A protein surface that mixes oily side chains with charged ones poses an awkward problem: a binder has to cover the former without burying the latter unpaired. The largely helical site considered here, on a transposase from Mesorhizobium, was such a surface, and the binder was a nanobody. All structures and binding effects below were computed, and none was tested by experiment.

The target sequence, possibly a single domain: MPRNHVERLEEFREILVATRREGVRNVHHTRDAMRASGFQIGDGDGSSYGAKLKELQEEIEAVDRALEDEKRLALALERAAQPRRPIKPRIVKGT

The starting nanobody: DVQLVESGGGLVQPGGSLRLSCAASESIFRIFVMAWYRQGPGEQRELVAVIISGGTPQYADSVKGRFTISRDNAKNMVYLLMSNLRPEDTAVYYCNRSPNGPWGQGTQVTVSS

The two are predicted to dock like this:
């Protein structure tokens, strides 16, 4: 069955969070390897990475706002589709 | 899971050039620090070059001025342009974002007469 908009956004959020976690790990492991190998840990190193992490965090926050909106829209559509008073069902024969 | 595939190795004469390529899966590339490592016969794997997401390279002293690391974030590619190759550059070359592995097959570079 097709996934609804909320489910699709939740899955995308999981991908973004996993990517952020891996990015932080990658920076730390790479800097440790550079120190162990005697590389100069550098002028300008890390500032570009910080900007990319900030962009990724902003994407996560945008997804959270979209999730909130989709949940409100789904509730509003559900309420608009429901009768205000019960529509009495006919008794179904044979059940 | 992330996949990194190295290619472009071969047999080359001293003083020659090769360009190695590393293909990465689409979702991981633009935020990661990427690196090339090499392992020669009977040697430990050593870090050769590092490139951050903004494109600033760092090199081992043994390859400075001869090797150039670069990346294409739109294509999820990392490259190592090797110039003025020497026999001591003979090694299996690996692309990676984690020094602890797992390591792929790598690509063999052999510099010999």
């Amino acid at each position: 069955m097709p996934r609804n908009h909320v489910e699709r956004l939740e899955e995308f959020r999981e991908i973004l969070v996993a990517t952020r976690r891996e990015g932080v790990r990658n920076v730390h492991h790479t800097r440790d390897a550079m120190r162990a190998s005697g590389f100069q840990i550098g002028d300008g190193d890390g500032s570009s990475y910080g900007a990319k992490l900030k962009e990724l965090q902003e994407e996560i926050e945008a997804v959270d706002r979209a999730l909130e909106d989709e949940k409100r829209l789904a509730l509003a559509l559900e309420r608009a589709a429901q009768p205000r008073r019960p529509i009495k069902p006919r008794i179904v024969k044979g059940t | 899971d992330v996949q990194l595939v190295e290619s472009g190795g071969g047999l080359v004469q001293p003083g020659g050039s090769l360009r190695l390529s590393c293909a990465a899966s689409e979702s991981i590339f633009r935020i990661f620090v990427m690196a090339w490592y090499r392992q020669g016969p009977g040697e430990q794997r050593e870090l050769v070059a590092v490139i951050i997401s903004g494109g600033t390279p760092q090199y081992a002293d043994s390859v400075k001025g001869r090797f150039t690391i670069s990346r294409d974030n739109a294509k999820n590619m990392v490259y190592l342009l090797m110039s003025n190759l020497r026999p001591e550059d003979t090694a299996v070359y690996y692309c990676n974002r984690s020094p602890n592995g797992p390591w792929g097959q790598g690509t063999q570079v052999t510099v010999s007469s």

Residues are numbered sequentially along each chain, not by an antibody scheme. In the starting model, the binder's CDR1 lay across the target from Thr19 and Asn26 to Lys52 and Glu59. Framework residue Leu47 and CDR2 residues Val50 and Gln58 covered target Met34 and Phe39, while Arg97 in CDR3 formed a salt bridge with target Glu22. Each mutant was built from, and compared with, the best design so far, called the parent.

Note on I28Y: predicted binding went up. Ile28, in CDR1, had made no lasting contact. Tyrosine reached target Leu16, Thr19 and Leu56, and both leaned on and hydrogen-bonded to Glu59. Its ring and hydroxyl probably suited a nonpolar patch with an acidic edge. This mutant became the parent.

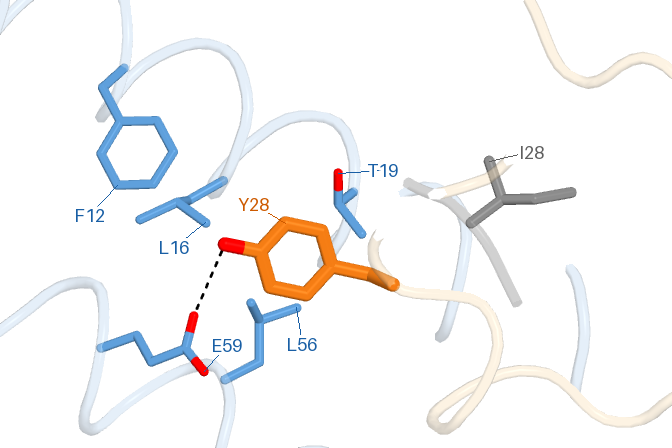
I28Y near target Leu16, Thr19, Leu56 and Glu59, with the old side chain in gray, the new one in orange and target residues in blue. The close-ups each come from a single predicted structure, whose polar contacts are dashed; the text counts only contacts that most of the models share.

For T56H, the computed call was no difference. Neither threonine nor histidine at this CDR2 position engaged the target steadily, so there was apparently little to gain or lose. The parent was kept.

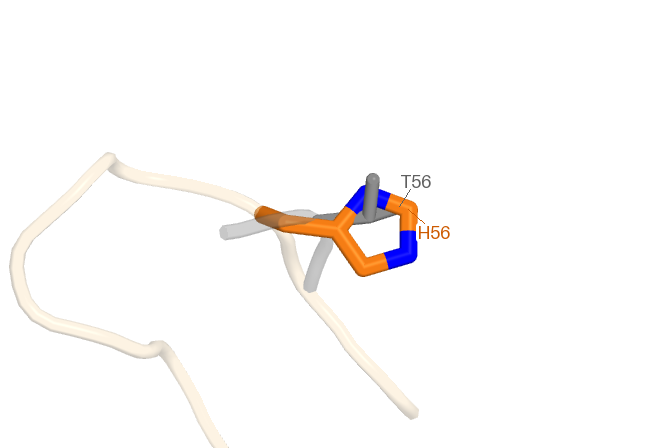
T56H, with no target residue near enough to be drawn.

The models suggested that Y59L left binding about unchanged. Tyrosine and leucine alike only grazed target Phe39, so this CDR2 position seemed not to need a ring. Binder Val50 lost its contact with Phe39 at no evident cost. The replacement was not retained.

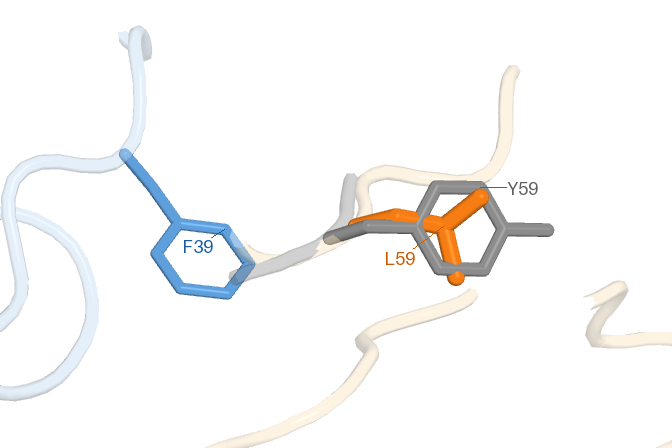
Y59L beside target Phe39.

With R30T+Y59E+R97F+S98T, predicted binding went down. Thr30 in CDR1 gave up the arginine's salt bridges to target Glu55 and Glu59. Phe97 kept the backbone hydrogen bond to target Asn26 but could not pair with Glu22, against which Thr98 now rested. Glu59 of the binder stayed peripheral. Removing positive charges that faced acids was a plausible cause, though the replacements were not separated. The parent stood.

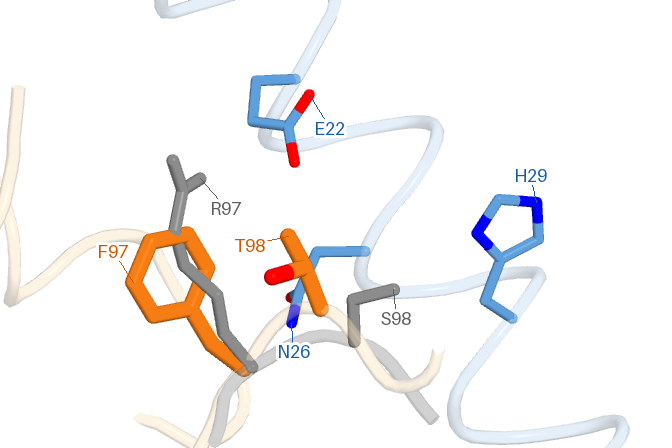
R97F and S98T near target Glu22, Asn26 and His29.

I31V+V50Y+S53V+R97K was called far worse in the prediction and was dropped. No reliable bound arrangement emerged, leaving only the parent's contacts to reason from. Valine shortened binder Ile31, which had touched target Lys52, and added branching at the lightly engaged position 53. Tyrosine may have crowded target Met34 and Phe39, and lysine may have matched Glu22 less well than arginine.

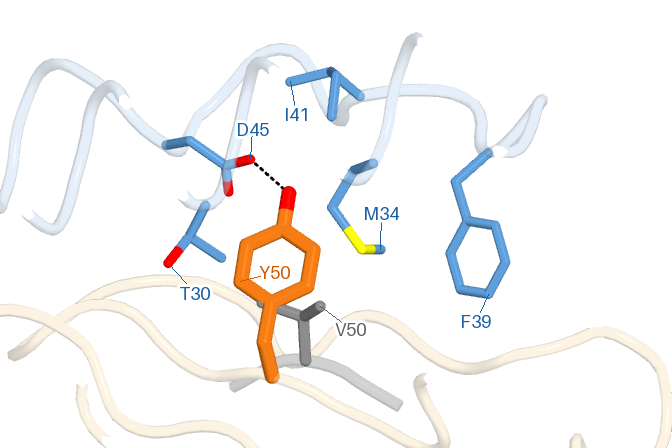
V50Y among target Thr30, Met34, Phe39, Ile41 and Asp45.

E26Y+I31D+S98L+N100Y was expected to weaken binding greatly, and was also discarded. The model could not place it with confidence. In the parent, binder Glu26 had no stable contact, and Ser98 and Asn100 only brushed target His29. Suspicion therefore fell on Asp31, a charge where a hydrocarbon had lain against the target, but this remained an inference.

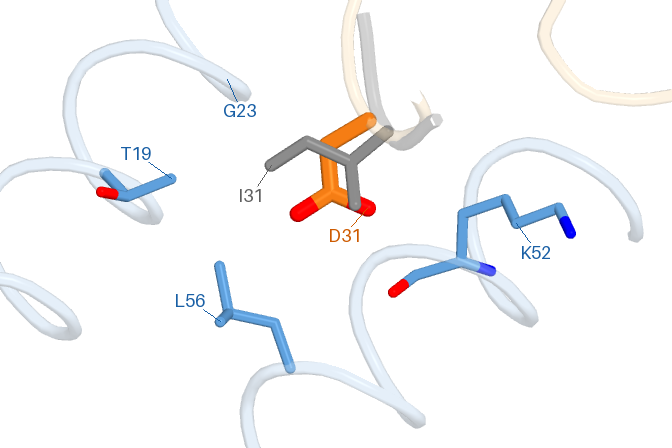
I31D, laid onto the parent's pose, near target Thr19, Gly23, Lys52 and Leu56.

Note on Y28D+I52W+S53R+S98Y: predicted binding fell sharply. Again there was no trustworthy complex to inspect. Aspartate removed the binder's Tyr28 ring and would have brought a negative charge toward target Glu59. Trp52 added bulk where isoleucine had met target Tyr49, Arg53 put a positive charge near target Lys52, and Tyr98 enlarged a marginal residue. Any of these could have contributed, and the parent remained.

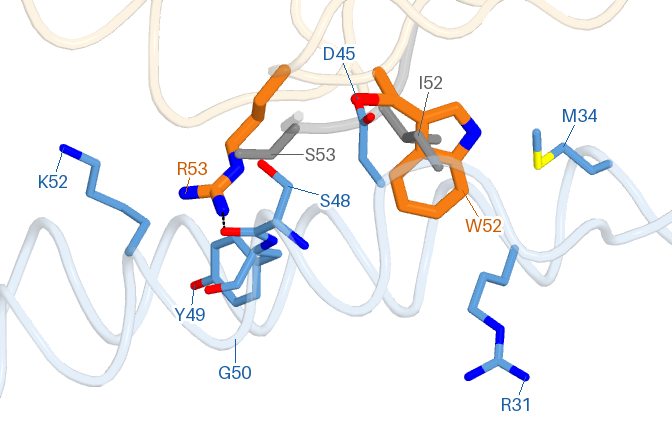
I52W and S53R near target Met34, Asp45, Ser48, Tyr49 and Lys52.

For F32L+Q58N+Y59F+S98N, the computed call was worse. In CDR1, Phe32 had spanned target Thr19, Glu22, Gly23 and Asn26, whereas leucine reached only Asn26. Binder Tyr28 also lost its hold on target Leu56 and its hydrogen bond to Glu59. Asn58 preserved the contacts with target Met34 and Phe39 and added a hydrogen bond to the Gln40 backbone, while Phe59 and Asn98 stayed marginal. The damage seemed to lie in CDR1, and the mutant was set aside.

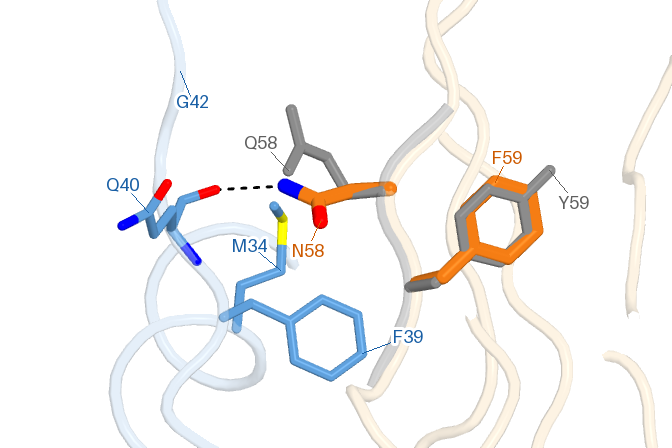
Q58N and Y59F near target Met34, Phe39 and Gln40.

N100Q was estimated to leave binding much as it was. The longer amide in CDR3 settled against target His29, which asparagine had only skimmed, but binder Ile52 lost contact with target Tyr49. An added contact was thus no guarantee of progress, and the parent did not change.

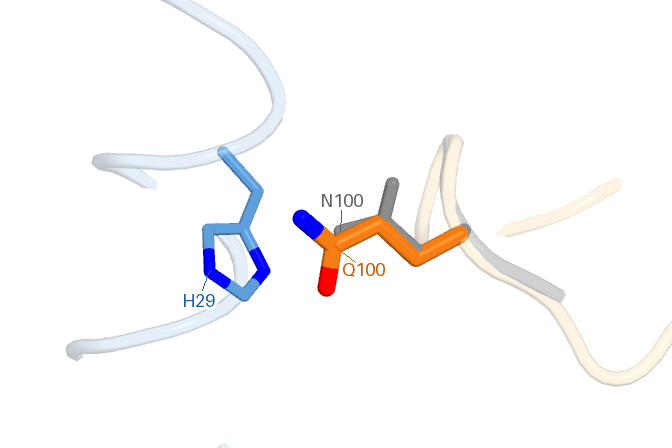
N100Q beside target His29.

Predicted binding went down with F32Y+V50I+I52V+S53E. Tyr32 kept most of the phenylalanine's contacts but lost target Thr19, and the shorter Val52 came away from target Tyr49. Binder Gln58 also let go of target Met34. In return, Ile50 reached target Thr30 and Glu53 formed a salt bridge with target Lys52. Those gains apparently did not repay the lost packing, so nothing was carried forward.

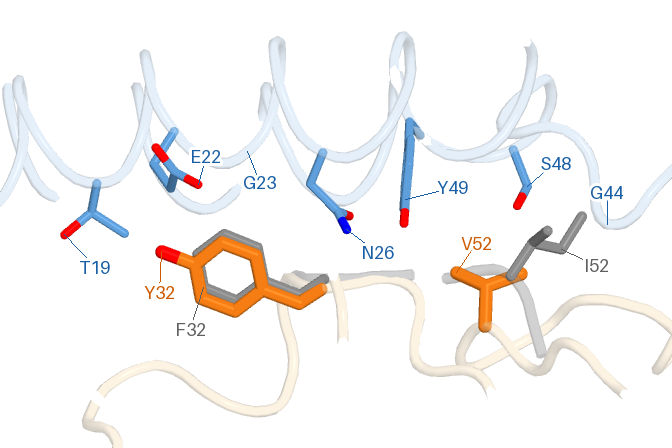
F32Y and I52V near target Thr19, Glu22, Gly23, Asn26, Ser48 and Tyr49.

F32L on its own drew a computed verdict of worse. Leucine again held only target Asn26, and binder Tyr28 again lost its Leu56 contact and its hydrogen bond to Glu59. A new hydrogen bond from binder Ser98 to target His29 did not compensate. This isolated replacement suggested that the flat Phe32 ring covered the helix where target Gly23 leaves room, and also helped seat the rest of CDR1. Phenylalanine stayed.

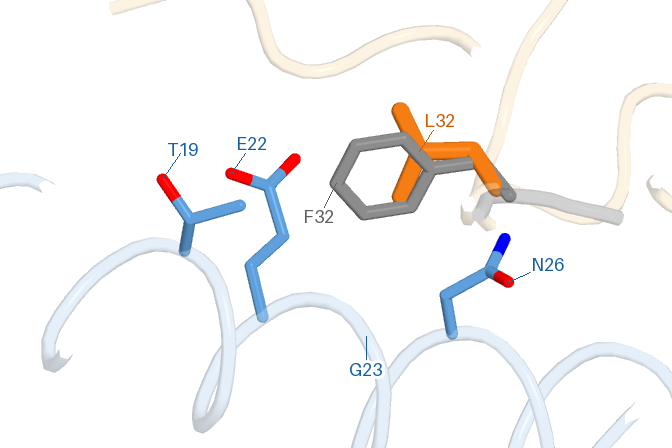
F32L against target Thr19, Glu22, Gly23 and Asn26.

The models indicated that I52F+Y59L+S98N strengthened binding. Where Ile52 had touched target Tyr49, phenylalanine lay against Met34 and Asp45, and binder Thr56 now met Asp45 too. Binder Val33 and Val50 lost contact with target Tyr49 and Phe39, respectively. Leu59 and Asn98 remained at the fringe, and Y59L alone had been neutral. A ring meeting the methionine's nonpolar side chain was therefore the likeliest benefit, though I52F was never tested singly. All three replacements passed into the new parent.

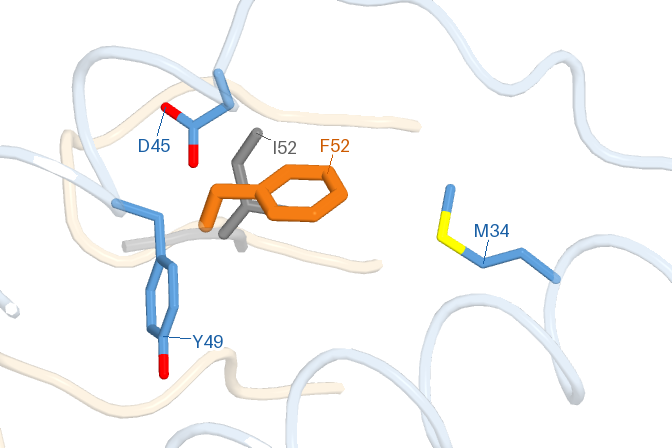
I52F near target Met34, Asp45 and Tyr49.

Note on T56K+L59Q+R97Y+N98F: modelled binding dropped steeply. No dependable complex was obtained. Tyr97 removed the charge that had paired with target Glu22, and Phe98 put another ring beside it, near target His29. Lys56 replaced the threonine touching target Asp45, and Gln59 altered a fringe position. The lost salt bridge was a reasonable suspect, but could not explain such a large fall with certainty. The parent was retained.

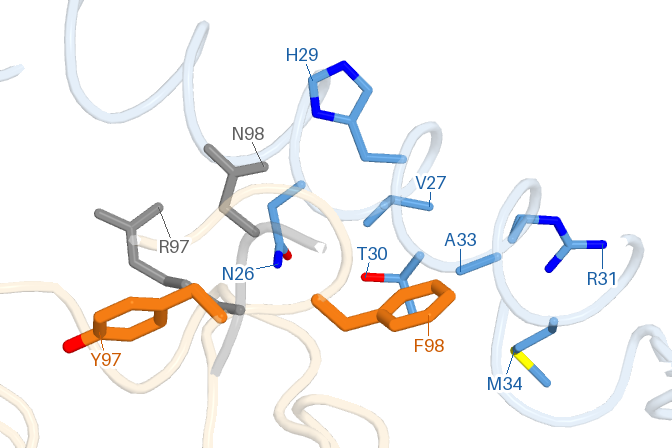
N98F and R97Y, laid onto the parent's pose, near target Asn26, His29, Thr30 and Ala33.

For F32T+V50A+S53E+L59M, the predicted call was worse. Thr32 touched target Gly23 and Tyr49 but abandoned Glu22 and Asn26, and Ala50 scarcely reached target Thr30 and Met34. Glu53 lay against target Lys52 without a salt bridge, and Met59 changed little. Binder Tyr28 slid from target Leu16, Thr19 and Leu56 toward Ile15. Shrinking central side chains had probably loosened the fit, and the mutant was rejected.

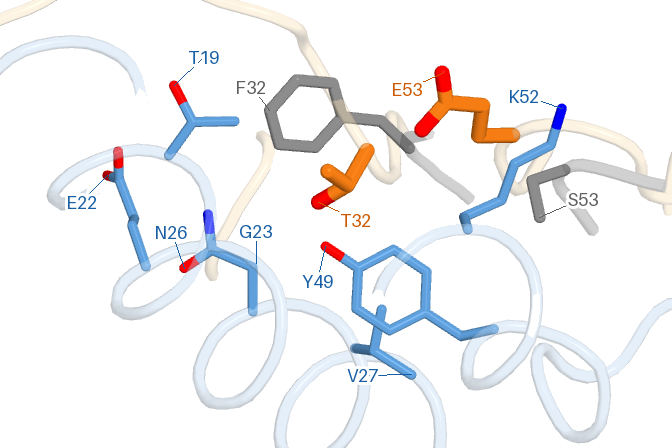
F32T and S53E near target Glu22, Gly23, Asn26, Tyr49 and Lys52.

I31M+L59I+R97W was expected to weaken binding. Met31 kept target Lys52 and traded Thr19 for Leu56, which binder Tyr28 then no longer touched. Ile59 stayed peripheral. Trp97, like Phe97 earlier, preserved the backbone hydrogen bond to target Asn26 but lost the Glu22 salt bridge. Either that loss or competition for Leu56 could have been responsible. The parent stayed in place.

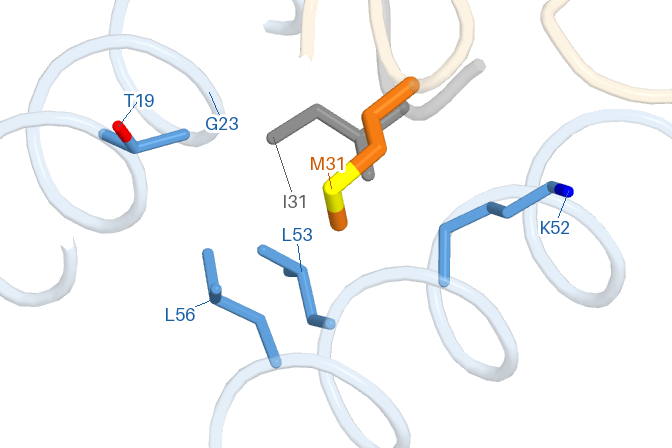
I31M among target Thr19, Gly23, Lys52, Leu53 and Leu56.

With R30Y+S53G+T56H+Q58N, predicted binding went up greatly. Tyr30 exchanged the arginine's salt bridges for packing against target Lys52 and Glu55, showing that a charge was not required there. His56 lay against target Gly44 and Asp45, hydrogen-bonded to Asp45 and made a backbone hydrogen bond to Ser48. Asn58 also bonded to Asp45 while still covering Met34 and Phe39. Removing the side chain at position 53 may have let CDR2 approach more closely, since binder Gly54 now bonded to target Ser48 backbone to backbone. Binder Ile31 gained target Leu53 and Leu56, while Arg97 lost its packing against Glu22 but kept the salt bridge.

T56H had been neutral in an earlier parent, and Q58N had appeared in a mutant predicted to be weaker. Their value here may have depended on the surrounding loop, and no single replacement could be credited. All four were kept.

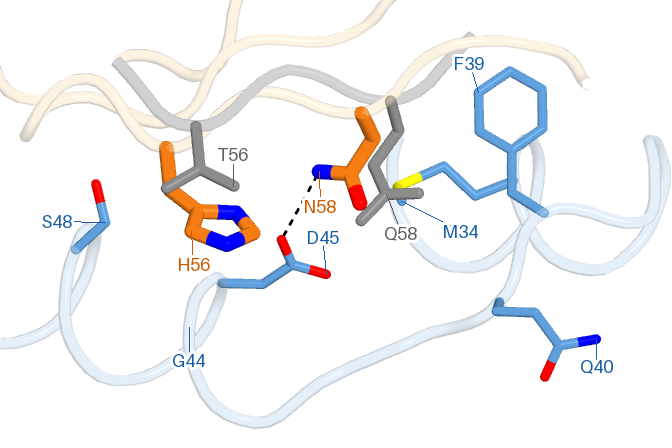
Q58N and T56H near target Met34, Phe39, Gly44, Asp45 and Ser48.

That mutant was the best design overall, predicted to bind far better than the start and modelled with a confident interface. It carried I28Y+R30Y+I52F+S53G+T56H+Q58N+Y59L+S98N.

Its sequence: DVQLVESGGGLVQPGGSLRLSCAASESYFYIFVMAWYRQGPGEQRELVAVIFGGGHPNLADSVKGRFTISRDNAKNMVYLLMSNLRPEDTAVYYCNRNPNGPWGQGTQVTVSS

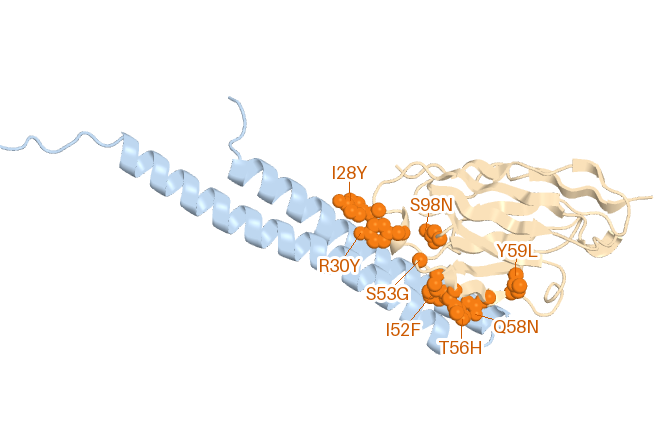
The final complex, with the target in pale blue, the binder in pale orange and side chains that differ from the start as orange spheres.

For this target, the predictions favored an aromatic CDR1. The clearest evidence supported binder Tyr28, over target Leu16 and Leu56 with a hydrogen bond to Glu59, and Phe32, across the helix around target Gly23. Nonpolar Ile31 and a ring at position 30 completed that face near target Lys52. Target Met34 and Phe39 were best served by nonpolar cover from binder Leu47, Val50 and Phe52. Target Asp45 and Ser48 suited the hydrogen-bonding side chains of His56 and Asn58 and the backbone of a glycine-rich turn. Binder Arg97 supplied the partner for target Glu22, while positions 59 and 100 tolerated the single replacements tried.

The predictions argued against shrinking Phe32. They also disfavored replacing Ile31, Val50 or Arg97, putting an acid at position 28, or placing large hydrophobic residues at 98, although those changes were seen only in combinations. Above all, they favored adding contacts while leaving the existing packing of CDR1 intact.